Target, a DUF2487 domain-containing protein from Bacilli: MNFIVKDVEQFQAQKQFIDTAIVPLVHLDFSDQGMKQSSSASEYLMTLTNFIEQQFKGRLLLFPPFSYTMGSKSDTMPATLEKELKEAGFKAVVFITCDHSWTEYKEYLNIIWLPAIPLESMDQAVKQRILEDQLKQVIPTFTKIWI

Starting minibinder, 86 residues: ESQEEALKDVLKRMIRQFLSGVPTSPDPKEDLEEFVNYLKRVIEIFGEHFDDFKDIDDLVEILEEVDNSDPTVTLRRLMERLERFR

Predicted structure:
């Protein structure tokens, strides 16, 4: 499920089955040196989270990314999002990010950090294989959350 | 461009992004170990798709020798080896 009207209507009708929210956290760096790097990380993360959503069909709702700069980052925003999403009926909220600074909160929040991989520079066969490998890395976290 | 040059570019870009986060990491040694495993898997996937990488074992060996006591020094050495890898 994605955060679009058709899928939100299905979520509202089937909350007992569609019980897990995925929230990407995206760092944006507008500096001359950082724009390419952060855009590549953003592209990787959006590609991977769409791939994850497709693999867990009927249980996940993938939200739009929460984007921030160094100056706009709120360390408390993920906890607020989790609370509000749980009040909306999600049993689990998982944050996925390439921004390593969020790992400080792993004891309190379900945070998956993954190194950014520049998929835009790869052919489709290598890209697909990397996405499959990255899915294998995240499956244990979802399994643990759902137990 | 060559598959070797593509792999070098991928690895360098992954390392640069990881190094940008190291100063804010709560556990830099554990993070380096995890990151090195990601690098190894990327190298192996390229090796599965391109038969021309005679030195894949050398790259994996370099990563296995990584000393976790100083992540910045370790990754700088790795980047230098990647520039010389032909």
């Amino acid at each position: 499920m994605n955060f679009i009207v058709k899928d939100v209507e299905q979520f509202q009708a089937q909350k007992q089955f569609i019980d897990t929210a995925i929230v990407p956290l995206v760092h944006l760096d507008f500096s001359d040196q950082g724009m390419k790097q952060s855009s590549s990380a953003s592209e990787y993360l959006m590609t991977l989270t769409n791939f994850i959503e497709q693999q867990f069909k009927g249980r996940l709702l993938l939200f739009p990314p929460f984007s921030y700069t160094m100056g706009s980052k709120s360390d408390t925003m993920p906890a607020t999002l989790e609370k509000e999403l749980k009040e909306a009926g999600f049993k689990a909220v998982v944050f996925i990010t390439c921004d390593h600074s969020w790992t400080e909160y792993k004891e309190y929040l379900n945070i998956i950090w993954l190194p950014a991989i520049p998929l835009e520079s790869m052919d489709q066969a290598v890209k697909q294989r990397i996405l499959e490998d990255q899915l294998k890395q995240v499956i244990p976290t979802f399994t643990k959350i759902w137990i | 461009e060559s598959q070797e040059e593509a792999l070098k570019d991928v690895l360098k870009r992954m390392i640069r992004q990881f190094l940008s986060g190291v100063p804010t990491s709560p556990d830099p040694k554990e993070d380096l170990e995890e990151f090195v495993n990601y690098l190894k898997r990327v190298i192996e996937i390229f090796g599965e798709h391109f038969d021309d990488f005679k030195d894949i074992d050398d790259l994996v060996e370099i990563l296995e020798e990584v000393d976790n006591s100083d992540p910045t020094v370790t990754l700088r050495r790795l980047m230098e080896r990647l520039e010389r890898f032909r």

The site centres on target residues 113–122, a strand and loop with exposed hydrophobic side chains. Binder helix 1 lies along this loop and reaches target Q37 and S40, while helix 2 runs from target H100 to the target helix spanning A125–Q137. All structures, and all gains, losses and neutral effects described here, are computational estimates rather than measurements. Mutations are always in the binder, and each mutant is compared with the parent sequence, the best design up to that point.

The first mutant combines T24R, D31Q and Y38H. T24 grazes target S101, D31 hydrogen-bonds to target H100, and Y38 rests on target L114, P115, Q134 and Q137. Predicted binding is better, and this mutant becomes the parent sequence. R24 reaches target M70 and forms a salt bridge with D99, while Q31 keeps its bond and adds target W113. H38 hydrogen-bonds to the target's P115 backbone and Q134, suggesting that a compact polar side chain suits this spot, although the credit cannot be apportioned.

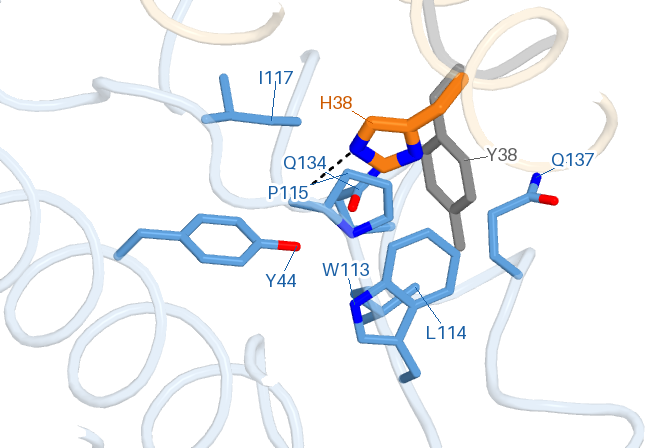
Y38H near target P115, I117 and Q134, with the old side chain in gray, the new one in orange and target residues in blue. These views use one predicted model apiece and draw its polar contacts as dashes; the text goes by what most predictions agree on, which may be fewer bonds.

Next come R13F, M14R and F35N. In helix 1, R13 bonds to target S40 and E120, and M14 covers target I117 and P118; in helix 2, F35 lies on target P115. The mutant is predicted to bind far less tightly. No reliable binding mode emerges, perhaps because charged and polar groups replace those covering the hydrophobic loop.

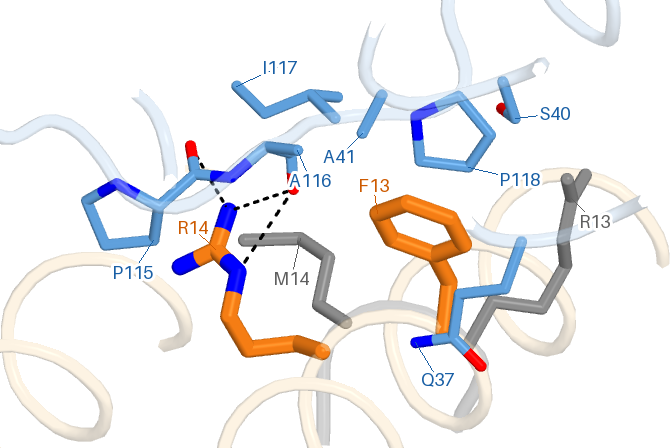
R13F and M14R near target S40, I117 and P118.

R13Q, Q17D and H38Q alter the salt bridge to target E120, a contact with target A116, and the bonds to target P115 and Q134, respectively. Together they appear inconsequential for predicted binding. Q13 hydrogen-bonds to target E120, D17 engages target Q37, and Q38 reproduces the histidine's contacts, so the polar interactions seem largely preserved.

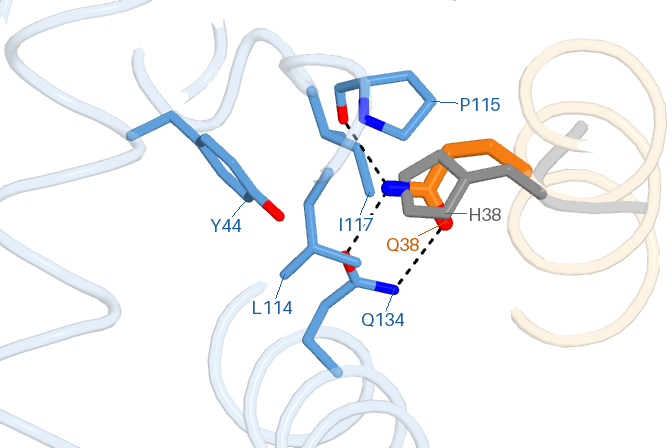
H38Q near target P115, I117 and Q134.

H38Q is then paired with F35T, both old residues lying against target P115. Computed affinity is higher, and both mutations enter the parent sequence. Q38 retains the bonds to target P115 and Q134, while T35 only brushes the target. Binder V42 now meets target I117, and binder E30 bonds to target H100. The smaller residues may let helix 2 settle more closely, but neither mutation is tested alone.

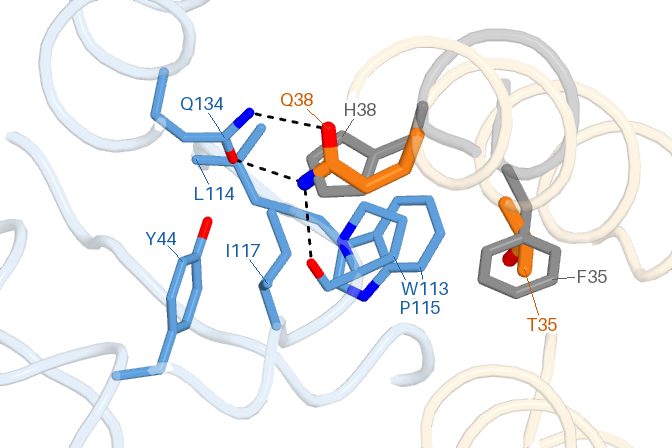
F35T and H38Q near target W113, P115 and Q134.

R13W and P26H replace the arginine paired with target E120 and a loop proline nestled against target H100, S101, T103 and E104. The modelled complex is much less stable. The binder has no dependable placement; either the bulky tryptophan or the loss of proline's rigidity could be responsible.

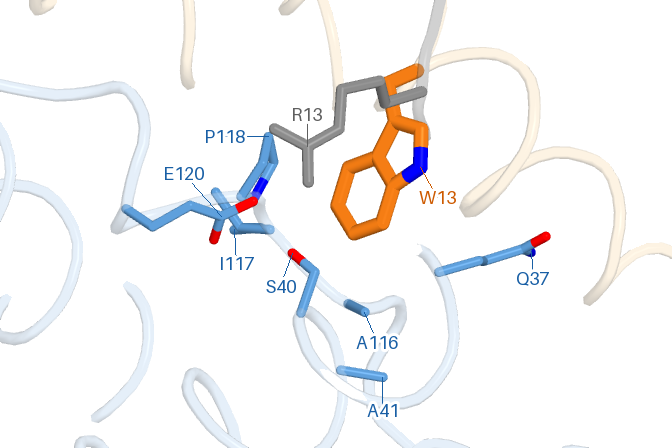
R13W near target S40, P118 and E120.

Q31I, R41S and V42W all fall in helix 2, where Q31 touches target H100 and W113, R41 forms a salt bridge with target D133, and V42 meets target I117. The computed outcome is strongly negative for binding. The binder docks differently, with I31 out of steady contact and S41 hydrogen-bonded to target D133 and Q137. W42 still touches target I117, but its bulk may displace the helix.

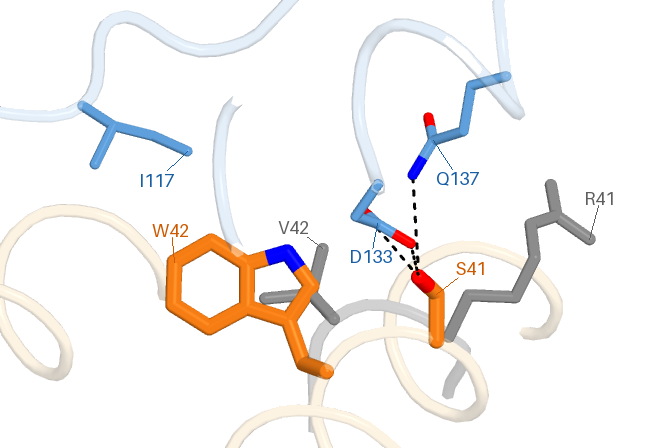
R41S and V42W near target I117, D133 and Q137, with the old binder superimposed on the new pose.

Q17R changes a residue bonded to the backbone of target Q37, while T72I and L82I change helix 4 residues with no lasting target contact. Predicted binding is essentially unaffected. R17 reaches target A41, A116 and the C98 backbone, perhaps merely trading one backbone bond for another.

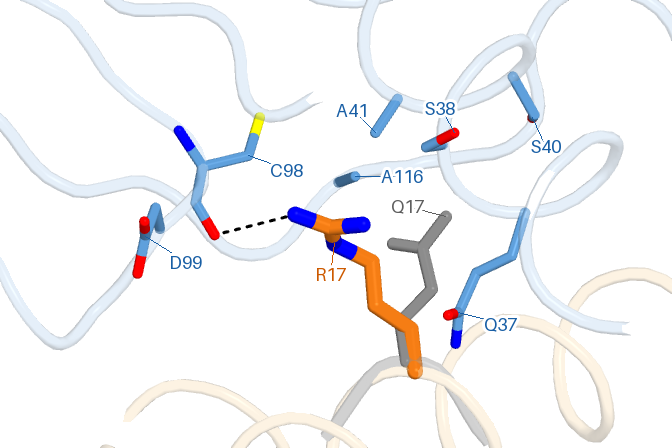
Q17R near target Q37, A41, C98 and A116.

Q17R recurs with E61K, again replacing the partner of target Q37 alongside a residue outside the interface, this time in helix 3. The mutant is expected to bind about as tightly as the parent sequence. R17 again bonds to the backbone of target C98, suggesting that this exchange is accommodated without benefit.

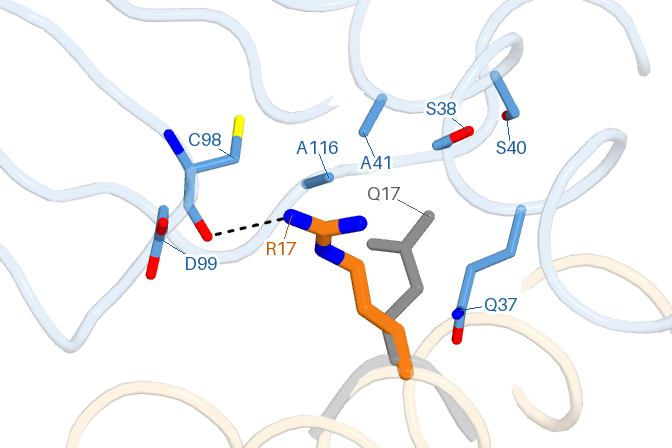
Q17R near target Q37, C98 and A116.

In the mutant carrying P26F, D27E and I45L, the original P26 sits against the target's H100–E104 stretch, D27 skims target H100, and I45 lies on target R129, I130 and D133. The combination appears highly detrimental to predicted binding. No clear pose is obtained. Losing the proline is a plausible cause, though leucine's different branching could also matter.

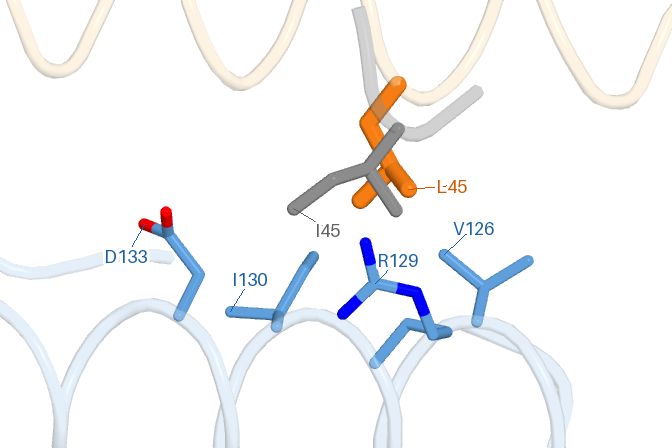
I45L near target R129, I130 and D133, with the mutant superimposed on the earlier pose.

R13Q is next combined with I15L and G47A; of the old residues, only R13 holds the target, at S40, P118 and E120. Computed affinity is about the same. Q13 hydrogen-bonds to target S40 and E120. Arginine's salt bridge may be worth little because its charge also lies near target K36.

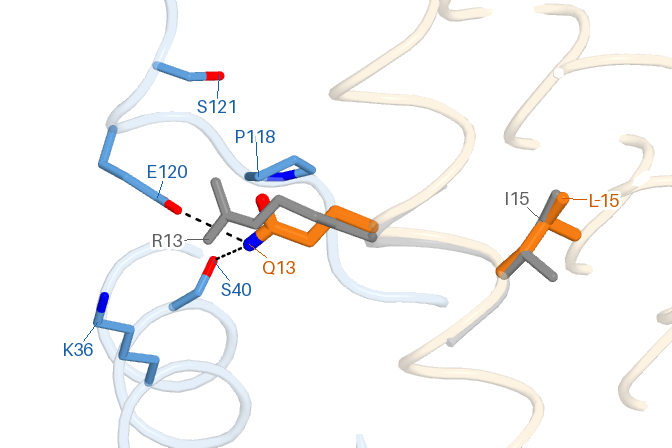
R13Q and I15L, shown with target K36, S40, P118 and E120.

R13E reverses the charge facing target E120, and Q31Y replaces the glutamine on target H100 and W113. The modelled complex is about as stable as before. E13 makes no persistent contact, while Y31 keeps both partners. The salt bridge again seems dispensable, unless the tyrosine compensates.

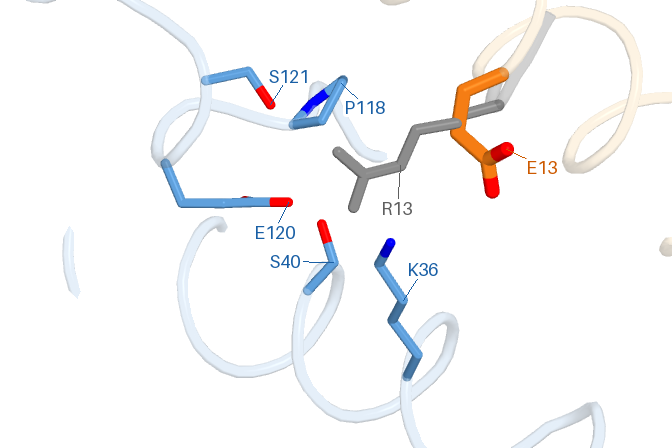
R13E near target K36, S40 and E120.

Q17E and F50H affect the residue on target Q37 and the loop phenylalanine on target V126. The computed outcome is flat. E17 still hydrogen-bonds to target Q37, whereas H50 only grazes target D123 and V126, suggesting that this peripheral packing contributes little.

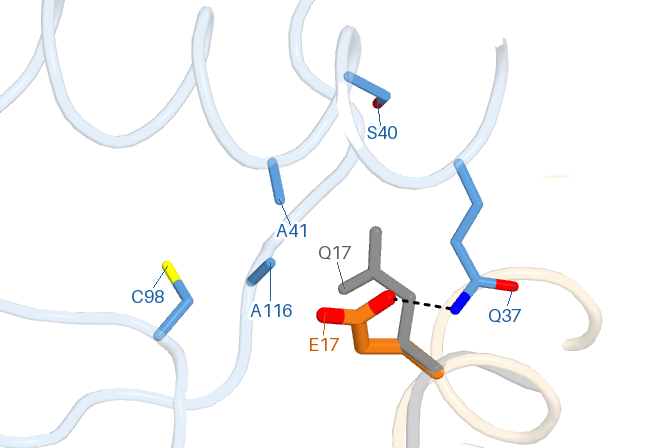
Q17E near target Q37, S40 and A116.

R13M, D27W and F50Y replace the arginine at target S40 and E120, the aspartate just reaching target H100, and the phenylalanine on target V126. Predicted binding is worse. M13 retains only target P118, W27 finds no stable partner, and Y50 adds a bond to target D123. Binder S25 and P26 lose contacts with target H100, so the tryptophan may disturb their loop.

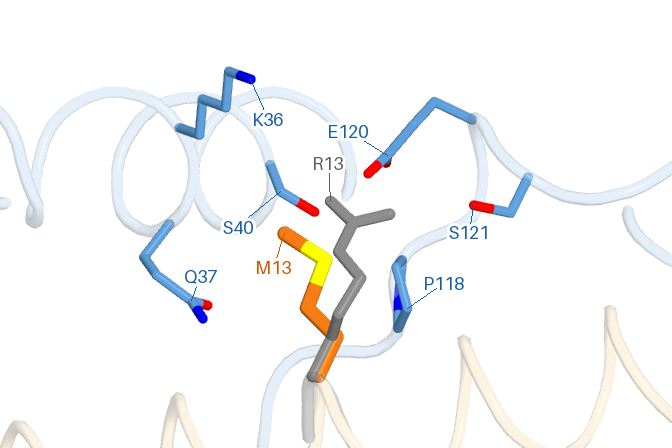
R13M near target S40, P118 and E120.

R13A, M14T and E48K remove side chains that contact target E120, I117 and R129, respectively; R13 and M14 also cover target P118. The mutant is predicted to bind much more weakly. A13 and T14 scarcely reach the target, and K48 loses the salt bridge. Uncovering the hydrophobic loop and placing a positive charge near target R129 probably both contribute.

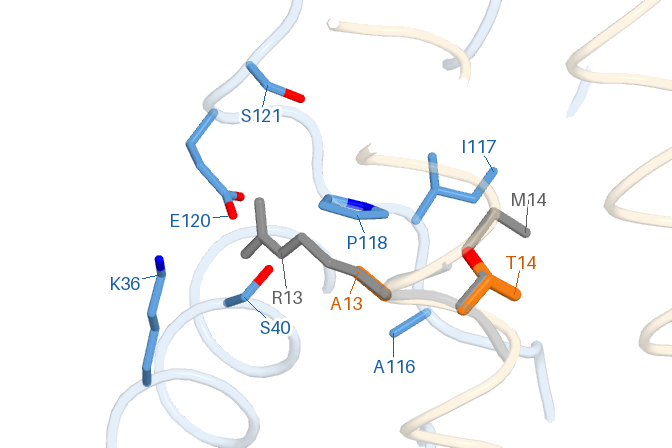
R13A and M14T near target I117, P118 and E120.

S25T and D27W flank the loop proline, where S25 hydrogen-bonds to target H100 and D27 lightly touches it. The pair appears detrimental to predicted binding. W27 lies on target H100 and W113, but T25 loses the bond and binder P26 leaves target H100 and S101. As in the other D27W mutant, the loop seems to be unseated.

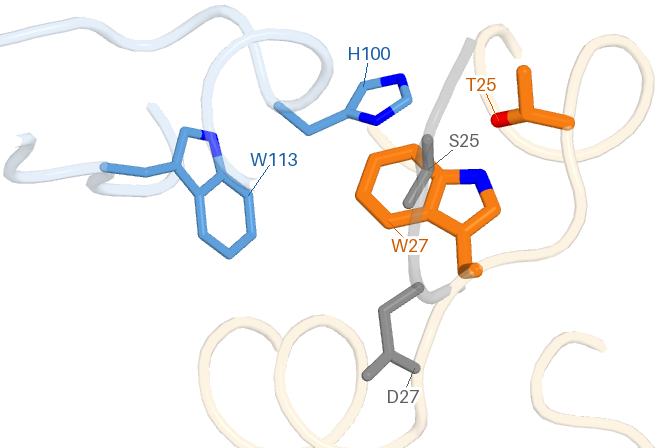
S25T and D27W near target H100 and W113.

P26L and E48Y change the proline on the target's H100–E104 stretch and the glutamate paired with target R129. Computed affinity is far lower. The binder cannot be placed with confidence, as in the other P26 mutants, which suggests that proline sets the loop's shape; the loss of E48 may add to the effect.

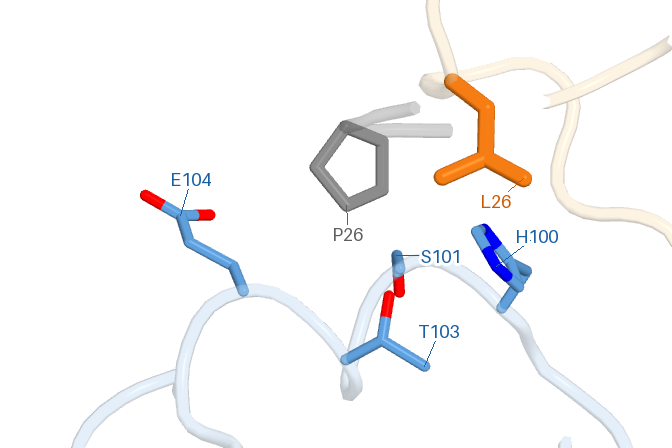
P26L near target H100, S101, T103 and E104, with the mutant superimposed on the earlier pose.

S25K and I45M replace the serine bonded to target H100 and the isoleucine on target R129, I130 and D133. The complex is expected to be much less stable. Without a trustworthy pose the cause is uncertain, but both longer side chains may fit poorly.

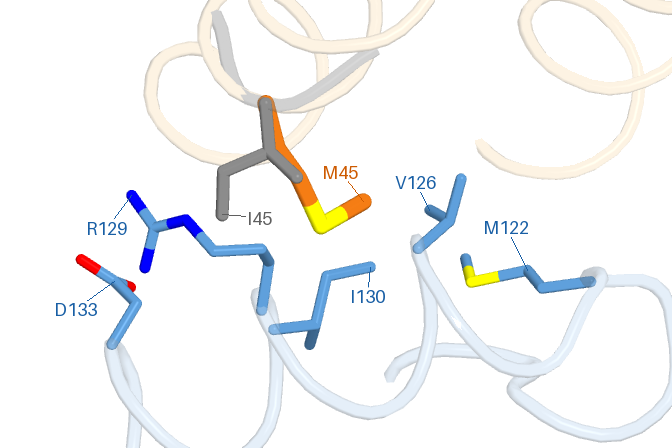
I45M near target R129, I130 and D133, with the mutant superimposed on the earlier pose.

The best design is the fourth mutant, which differs from the start by T24R, D31Q, F35T and Y38Q. It has a confidently modelled interface and better predicted binding than the starting binder.

Final sequence: ESQEEALKDVLKRMIRQFLSGVPRSPDPKEQLEETVNQLKRVIEIFGEHFDDFKDIDDLVEILEEVDNSDPTVTLRRLMERLERFR

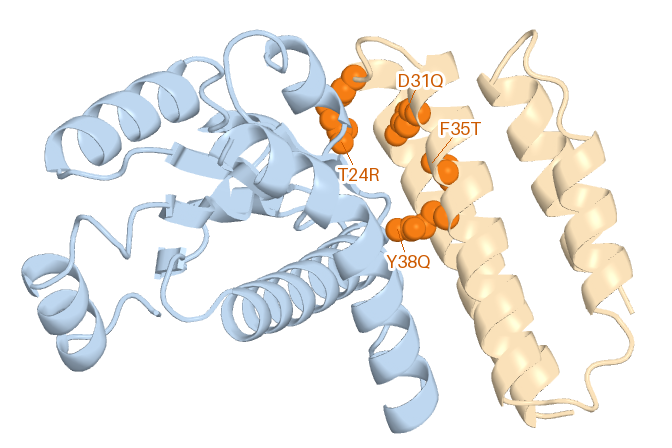
The final complex, with the target in pale blue, the binder in pale orange and side chains that differ from the start as orange spheres.

For this target, the predictions favor hydrophobic cover of target I117, P118, M122, V126 and I130, supplied by binder V10, M14, V42, I45 and F46. At binder position 38 they favor glutamine or histidine, able to bond to the target's P115 backbone and Q134; the best design pairs Q38 with a small T35 and carries R24 against target M70. They also favor keeping binder S25 and P26 against target H100, and binder R41 and E48 opposite target D133 and R129. Binder positions 13 and 17 accept several polar or charged residues, and position 31 accepts glutamine or tyrosine.

Changes to avoid include replacing binder S25, P26, M14, I45 or E48, putting tryptophan at 27 or 42, and putting a nonpolar residue at 13. Each appears only in mutants with weaker predicted binding, but always alongside other mutations, so its individual cost remains an inference.